Student: The target is a cysteine-rich domain-containing protein from Desulfovibrionales.

Target sequence: MVAPMKMWADLFRQGRLKLKKHFHKEPATFQDSCNFIRNAGHFEDSRLLLRHVAADFREMHPHGNHTYCCGSGGGHGLMSEYKQKRLATAKAKAECIRATGAEVAVVACHNCEDGIRDGLKAFDVPAQVHLFSGYLAEAVDLD

Starting binder sequence: SMNMILRKARRLAKRVRKKIEKKYGKEAFKYITDEDIYEMSFIMAAVEPNDLDLAEKLIFEYIDN

Predicted structure:
């Protein structure tokens, strides 16, 4: 399931969702969802929330509508050629994350979470992967 | 309080999980994890702490679309 970015951004703009500014101190980057990129509003919604809760938000390159896909393979029985192509895509993404120096890579969905986490492990990139919903939830201000 | 919101979030998550299973069957949990359900439920319990029926409704507006 993909994070309901618009809902949370709207609630935040309305003051109904209160978030602690710069609650997350570690350098963080964000993997844009391939499915969200076609909608420019989803980009603005995600960056509004991320720049608010992350003290050190770093765009990876490429990002937004130019981003590499996360390399998740889905649930099919994979031939070695398909597996190698998926690994090459995951390597490119892992290196994008390494280049940011981020300690946390925030992702919008579980498929991206699994693919990015596997790639970071396989290519020895030390960043932790964090679902966007959980990243946001930790910053919720209940006061 | 945090403890009140945490209790409401847990209660809402149980309701949401049960309704997902009833409406979409157990196969839906291949796509919607317990972590997804809890995180949405916590955020929405914080937004609507005094109206969990509304919080659930808003969650399903997004799940159903």
């Amino acid at each position: 399931m993909v994070a309901p970015m618009k809902m949370w951004a709207d609630l935040f703009r309305q003051g109904r969702l209160k978030l602690k500014k710069h609650f997350h101190k570690e350098p963080a980057t964000f993997q844009d969802s391939c499915n969200f990129i076609r909608n420019a509003g989803h980009f603005e919604d995600s960056r509004l929330l991320l720049r608010h809760v992350a003290a050190d938000f770093r765009e990876m390159h490429p990002h937004g509508n130019h981003t590499y896909c996360c390399g998740s393979g889905g649930g099919h029985g994979l031939m070695s050629e398909y597996k190698q192509k998926r690994l090459a895509t995951a390597k490119a993404k892992a290196e994008c994350i390494r280049a940011t120096g981020a300690e946390v890579a925030v992702v919008a969905c579980h498929n991206c979470e699994d693919g990015i986490r596997d790639g970071l492990k396989a290519f020895d990139v030390p960043a932790q992967v964090h679902l966007f919903s959980g990243y946001l939830a930790e910053a919720v201000d209940l006061d | 309080s945090m403890n009140m919101i945490l209790r409401k979030a847990r209660r809402l998550a149980k309701r949401v999980r049960k309704k997902i299973e009833k409406k979409y069957g157990k196969e839906a949990f291949k796509y919607i994890t317990d972590e997804d359900i809890y995180e949405m439920s916590f955020i929405m319990a914080a937004v609507e702490p005094n109206d969990l029926d509304l919080a659930e409704k808003l969650i399903f507006e997004y799940i159903d679309n």

Tutor: Every structure and binding effect here is predicted by computation, not measured in a laboratory.

Student: What does I32L do? The binder's loop residue I32 rests against the target's M1.

Tutor: It is predicted to be harmful. L32 still touches target M1, but binder M40 no longer does, so the different branching may disturb nearby packing.

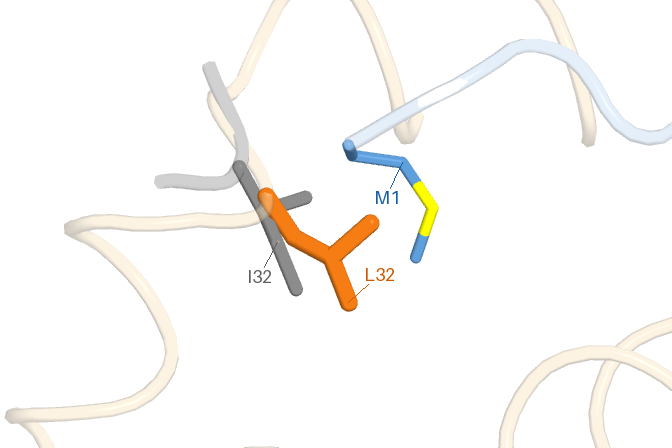
I32L beside target M1, with the old side chain gray, the new one orange and target residues blue. These views use one predicted model apiece and draw its polar contacts as dashes; the text counts only contacts that most of the models share.

Student: What about V47Y? V47, on the binder's third helix, lies against target L11, R16 and L17.

Tutor: This is expected to hurt. Y47 hydrogen-bonds to the target's R16 backbone and reaches K18 and V140, but leaves L11. The binder shifts, and its M2 and I5 lose target L142. The ring is probably too bulky for the original fit.

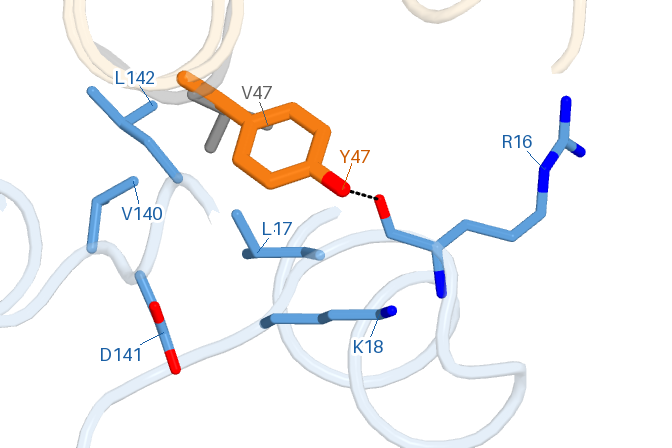
V47Y near target R16, L17, K18 and V140, with the old binder laid onto the new pose.

Student: And I59V? I59, in the binder's fourth helix, has no steady contact with the target.

Tutor: The mutant is predicted to be harmful, and its placement on the target is uncertain. I59 may support the binder's own fold, though the contacts cannot show that.

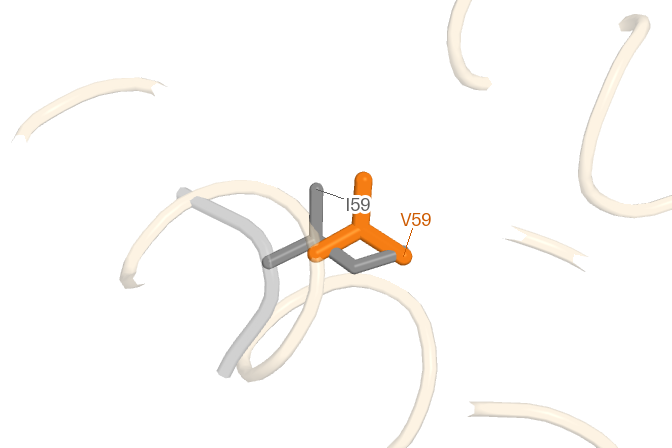
I59V, with no target residue close enough to draw.

Student: Binder E39, in the third helix, touches target S133 and G134 and hydrogen-bonds to the G134 backbone. How does E39A fare?

Tutor: It is predicted to be harmless, though no improvement. A39 retains only S133, while binder D36 gains a hydrogen bond to that serine and binder I43 reaches target L136. These may offset the losses.

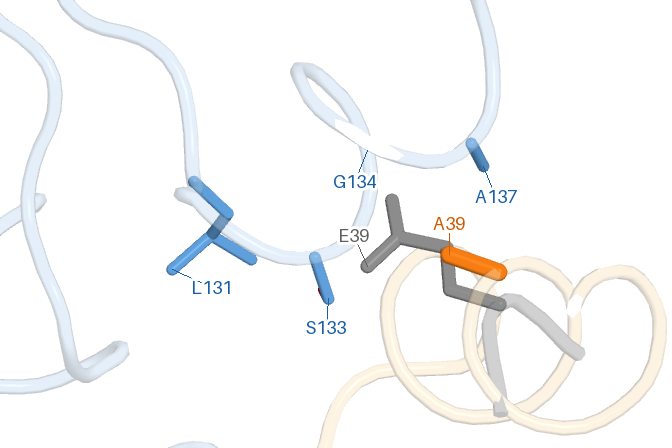
E39A with target L131, S133, G134 and A137.

Student: What happens with D36S? Binder D36, on the same helix, touches target M1 and hydrogen-bonds to H110.

Tutor: Expect it to hurt. S36 keeps a hydrogen bond to H110, but target M1 loses its contacts with binder positions 31, 32, 36 and 40. Loosening the hold on the target's N-terminus is the likely cost.

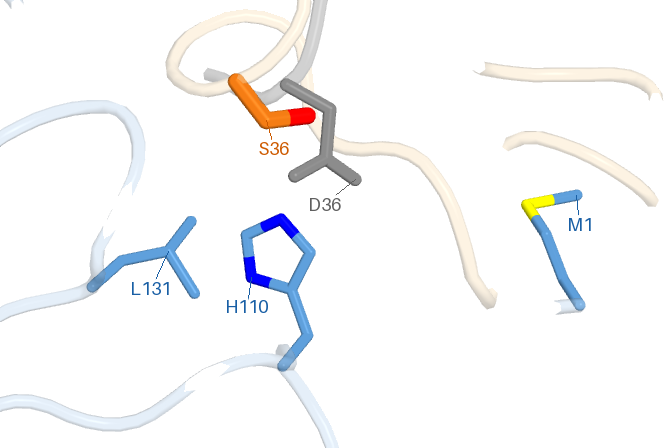
D36S with target M1, H110 and L131.

Student: Binder M40 also leans on target M1. What of M40S?

Tutor: That substitution is predicted to be harmful. S40 only grazes target M1 and W8, and a small polar side chain probably cannot replace methionine's nonpolar surface.

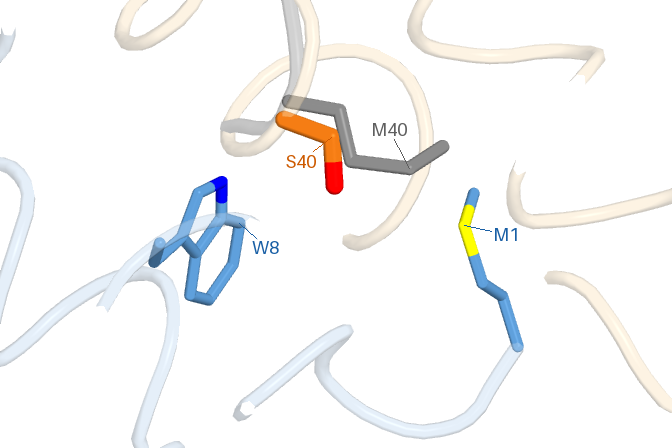
M40S with target M1 and W8.

Student: How about I63V, near the binder's C-terminus? I63 makes no consistent target contact.

Tutor: It is expected to hurt. V63 makes none either, so the contacts leave this result unexplained.

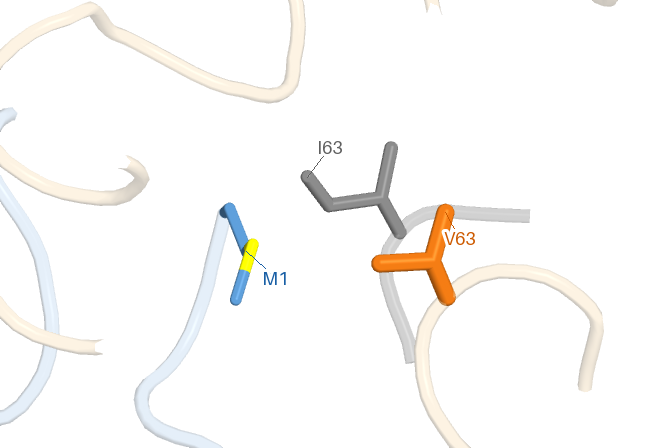
I63V with target M1.

Student: Y62, on the binder's fourth helix, sits against target P4 and M7. What does Y62W do?

Tutor: The prediction is that it is harmless, without a gain. W62 covers target M1 through P4 but gives up M7, and binder M40 loses target M1. The larger ring seems to trade one patch for another.

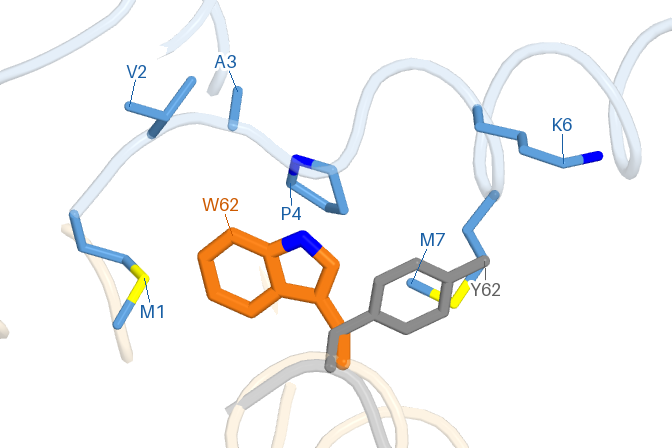
Y62W with target M1, V2, A3, P4, K6 and M7.

Student: And E48Y? E48, in the loop after the binder's third helix, forms a salt bridge with target R16.

Tutor: This is predicted to be very helpful, and the mutant becomes the parent sequence. Y48 hydrogen-bonds to R16, and the binder repositions. Its D36 and E39 meet target P4, and E39 hydrogen-bonds to target W8, while some contacts with target M1 and H110 disappear. The benefit may come from this new seating more than from the tyrosine's own bond.

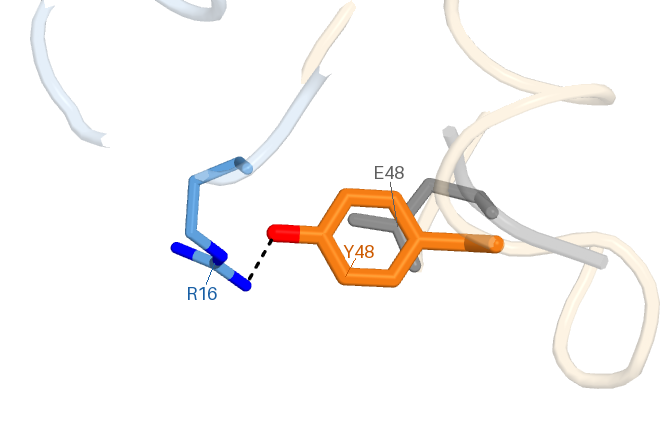
E48Y beside target R16.

Student: In this parent sequence, M44 on the third helix contacts target M7 and L11. What does M44A do?

Tutor: It is expected to help, so the parent sequence now carries E48Y+M44A. A44 only brushes M7, but binder L58 now meets target M7 and L11, and binder Y62 reaches target D10. Removing the long side chain apparently lets the fourth helix settle against the target.

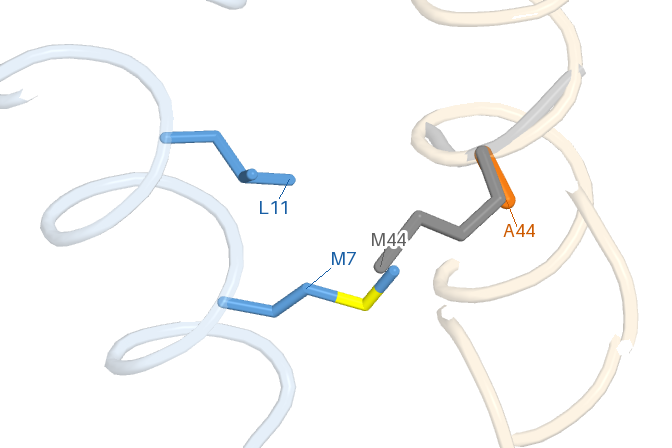
M44A with target M7 and L11.

Student: Binder A46, also on the third helix, just skims target L17 and V140. What about A46T?

Tutor: It is predicted to be harmless, and the parent sequence stays. T46 rests more fully on L17, evidently too small an addition to matter.

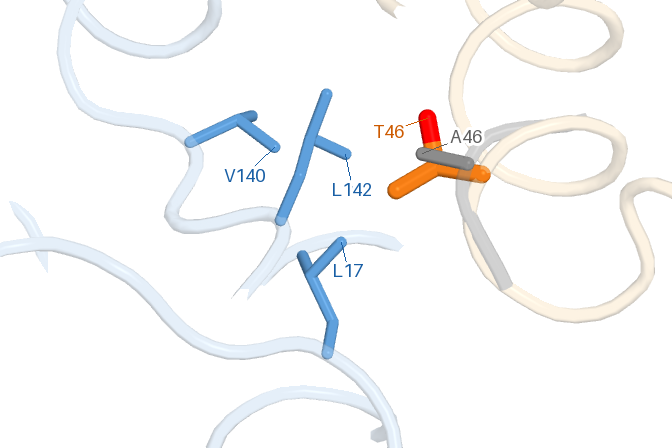
A46T with target L17, V140 and L142.

Student: What of D36E, now that binder D36 lies against target P4?

Tutor: Little change is expected. E36 keeps P4, although binder M40 loses target V2. Either acidic side chain seems to fit here.

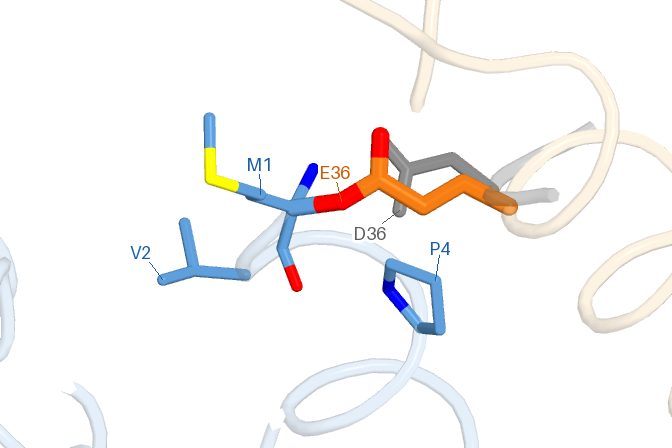
D36E with target M1, V2 and P4.

Student: And E35N? Binder E35, early in the third helix, makes only glancing contact with target H110.

Tutor: This mutant is predicted to be harmless but no better. N35 sits closer against H110, which suggests that neither this contact nor the lost charge counts for much.

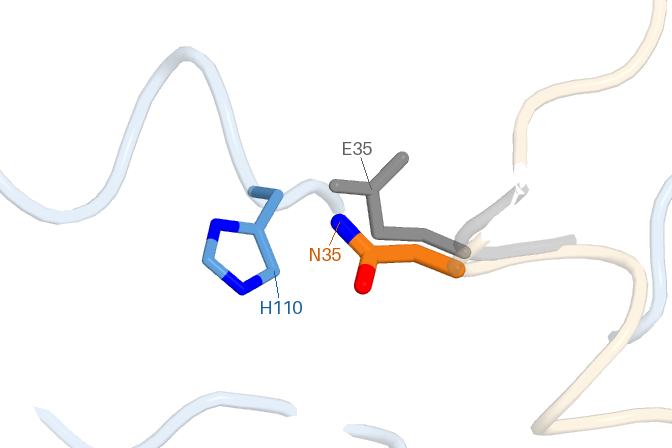
E35N beside target H110.

Student: Binder E39 now touches target P4 and S133 and hydrogen-bonds to W8. How does E39D fare?

Tutor: It is expected neither to help nor to hurt. The shorter D39 keeps P4 and hydrogen-bonds to S133 instead, while binder I32 and M40 lose target V2. As with E39A earlier, no particular hydrogen bond from this position appears essential.

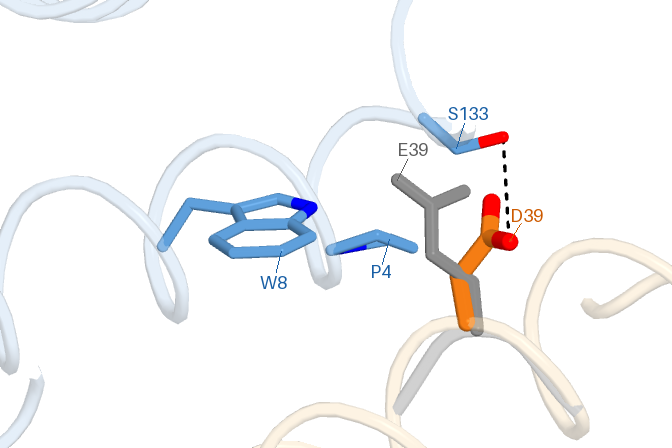
E39D with target P4, W8 and S133.

Student: What does A44G do, given that binder A44 only brushes target M7?

Tutor: It is predicted to be harmless, so alanine stays. G44 brushes M7 too. Alanine has presumably freed enough room already, and glycine generally makes helices less stable.

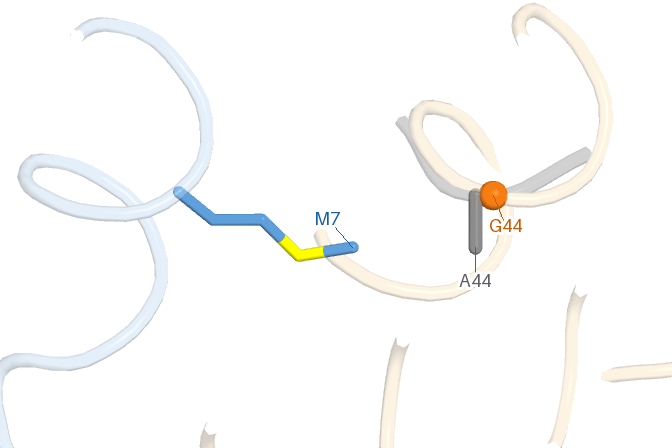
A44G beside target M7.

Student: How about A46V, where the binder's alanine skims target L17 and V140?

Tutor: No real difference is predicted. V46 packs against both, and binder M2 gains target V140, but binder V47 loses L17. The gains and the loss may cancel.

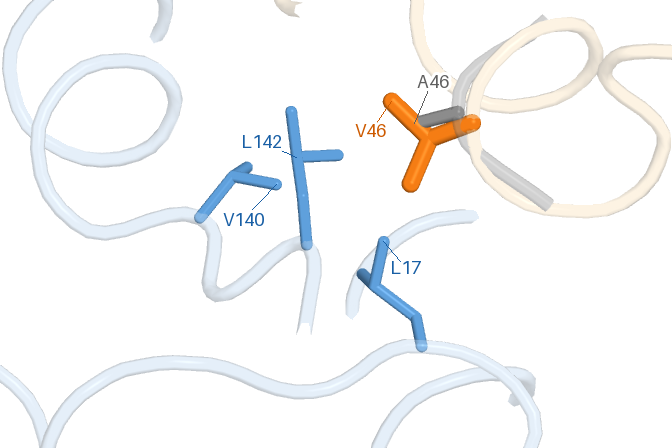
A46V with target L17, V140 and L142.

Student: F42, on the binder's third helix, nestles against target W8, A137 and V140. What happens with F42I?

Tutor: The substitution is expected to hurt. I42 hardly reaches A137, despite new contacts from binder M2 to target V140 and binder E39 to target W8. Isoleucine is nonpolar, but probably lacks the ring's reach and flat face.

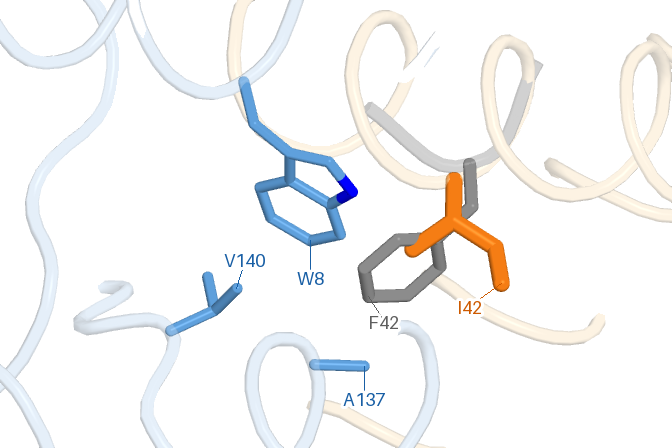
F42I with target W8, A137 and V140.

Student: And M2F? Binder M2, in the first helix, touches target L142.

Tutor: It is predicted to be harmless, with no advantage. F2 touches the same leucine, so either nonpolar side chain seems adequate.

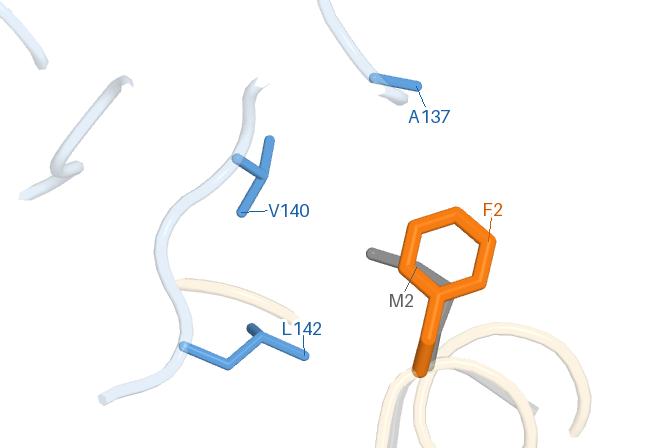
M2F with target A137, V140 and L142.

Student: What about F42S, replacing the binder's ring against target W8, A137 and V140?

Tutor: This is predicted to be harmful. S42 has no lasting target contact, presumably leaving that nonpolar patch uncovered.

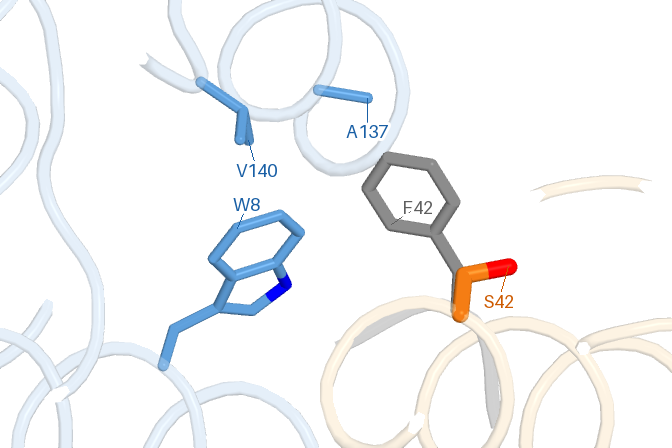
F42S with target W8, A137 and V140.

Student: Which design is best overall?

Tutor: E48Y+M44A, which is predicted to bind far better than the start, with a confidently modelled interface.

Final binder sequence: SMNMILRKARRLAKRVRKKIEKKYGKEAFKYITDEDIYEMSFIAAAVYPNDLDLAEKLIFEYIDN

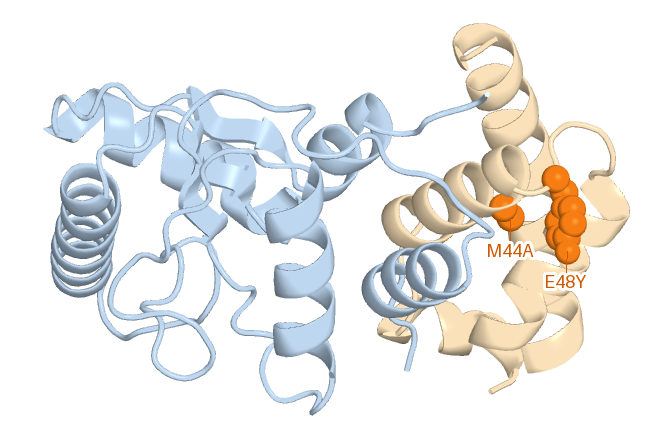
The final complex, with the target pale blue, the binder pale orange and the side chains that differ from the start as orange spheres.

Student: What does this target want from a binder?

Tutor: The predictions favor nonpolar coverage of the target's N-terminal region, led by the binder's third helix. Binder M40 covers target V2, P4 and M7, binder I43 covers M7 and W8, and the ring of F42 spans W8, A137 and V140. Binder V47 fits against target R16 and L17, with tyrosine preferred over glutamate at position 48, beside R16.

A small residue at binder position 44 is favored, probably because it lets L58 reach target M7 and L11, and Y62 hydrogen-bond to target D10. At the edge, the binder's nonpolar M2 and I5 cover target L142. Binder positions 35, 39 and 46 tolerate the substitutions tried, and 36 accepts either acidic residue.

The predictions argue against replacing the binder's F42 with smaller side chains. In the starting design, they also disfavor serine at 36 or 40, tyrosine at 47, leucine at 32, and shortening I59 or I63, even though those isoleucines make no steady contact with the target.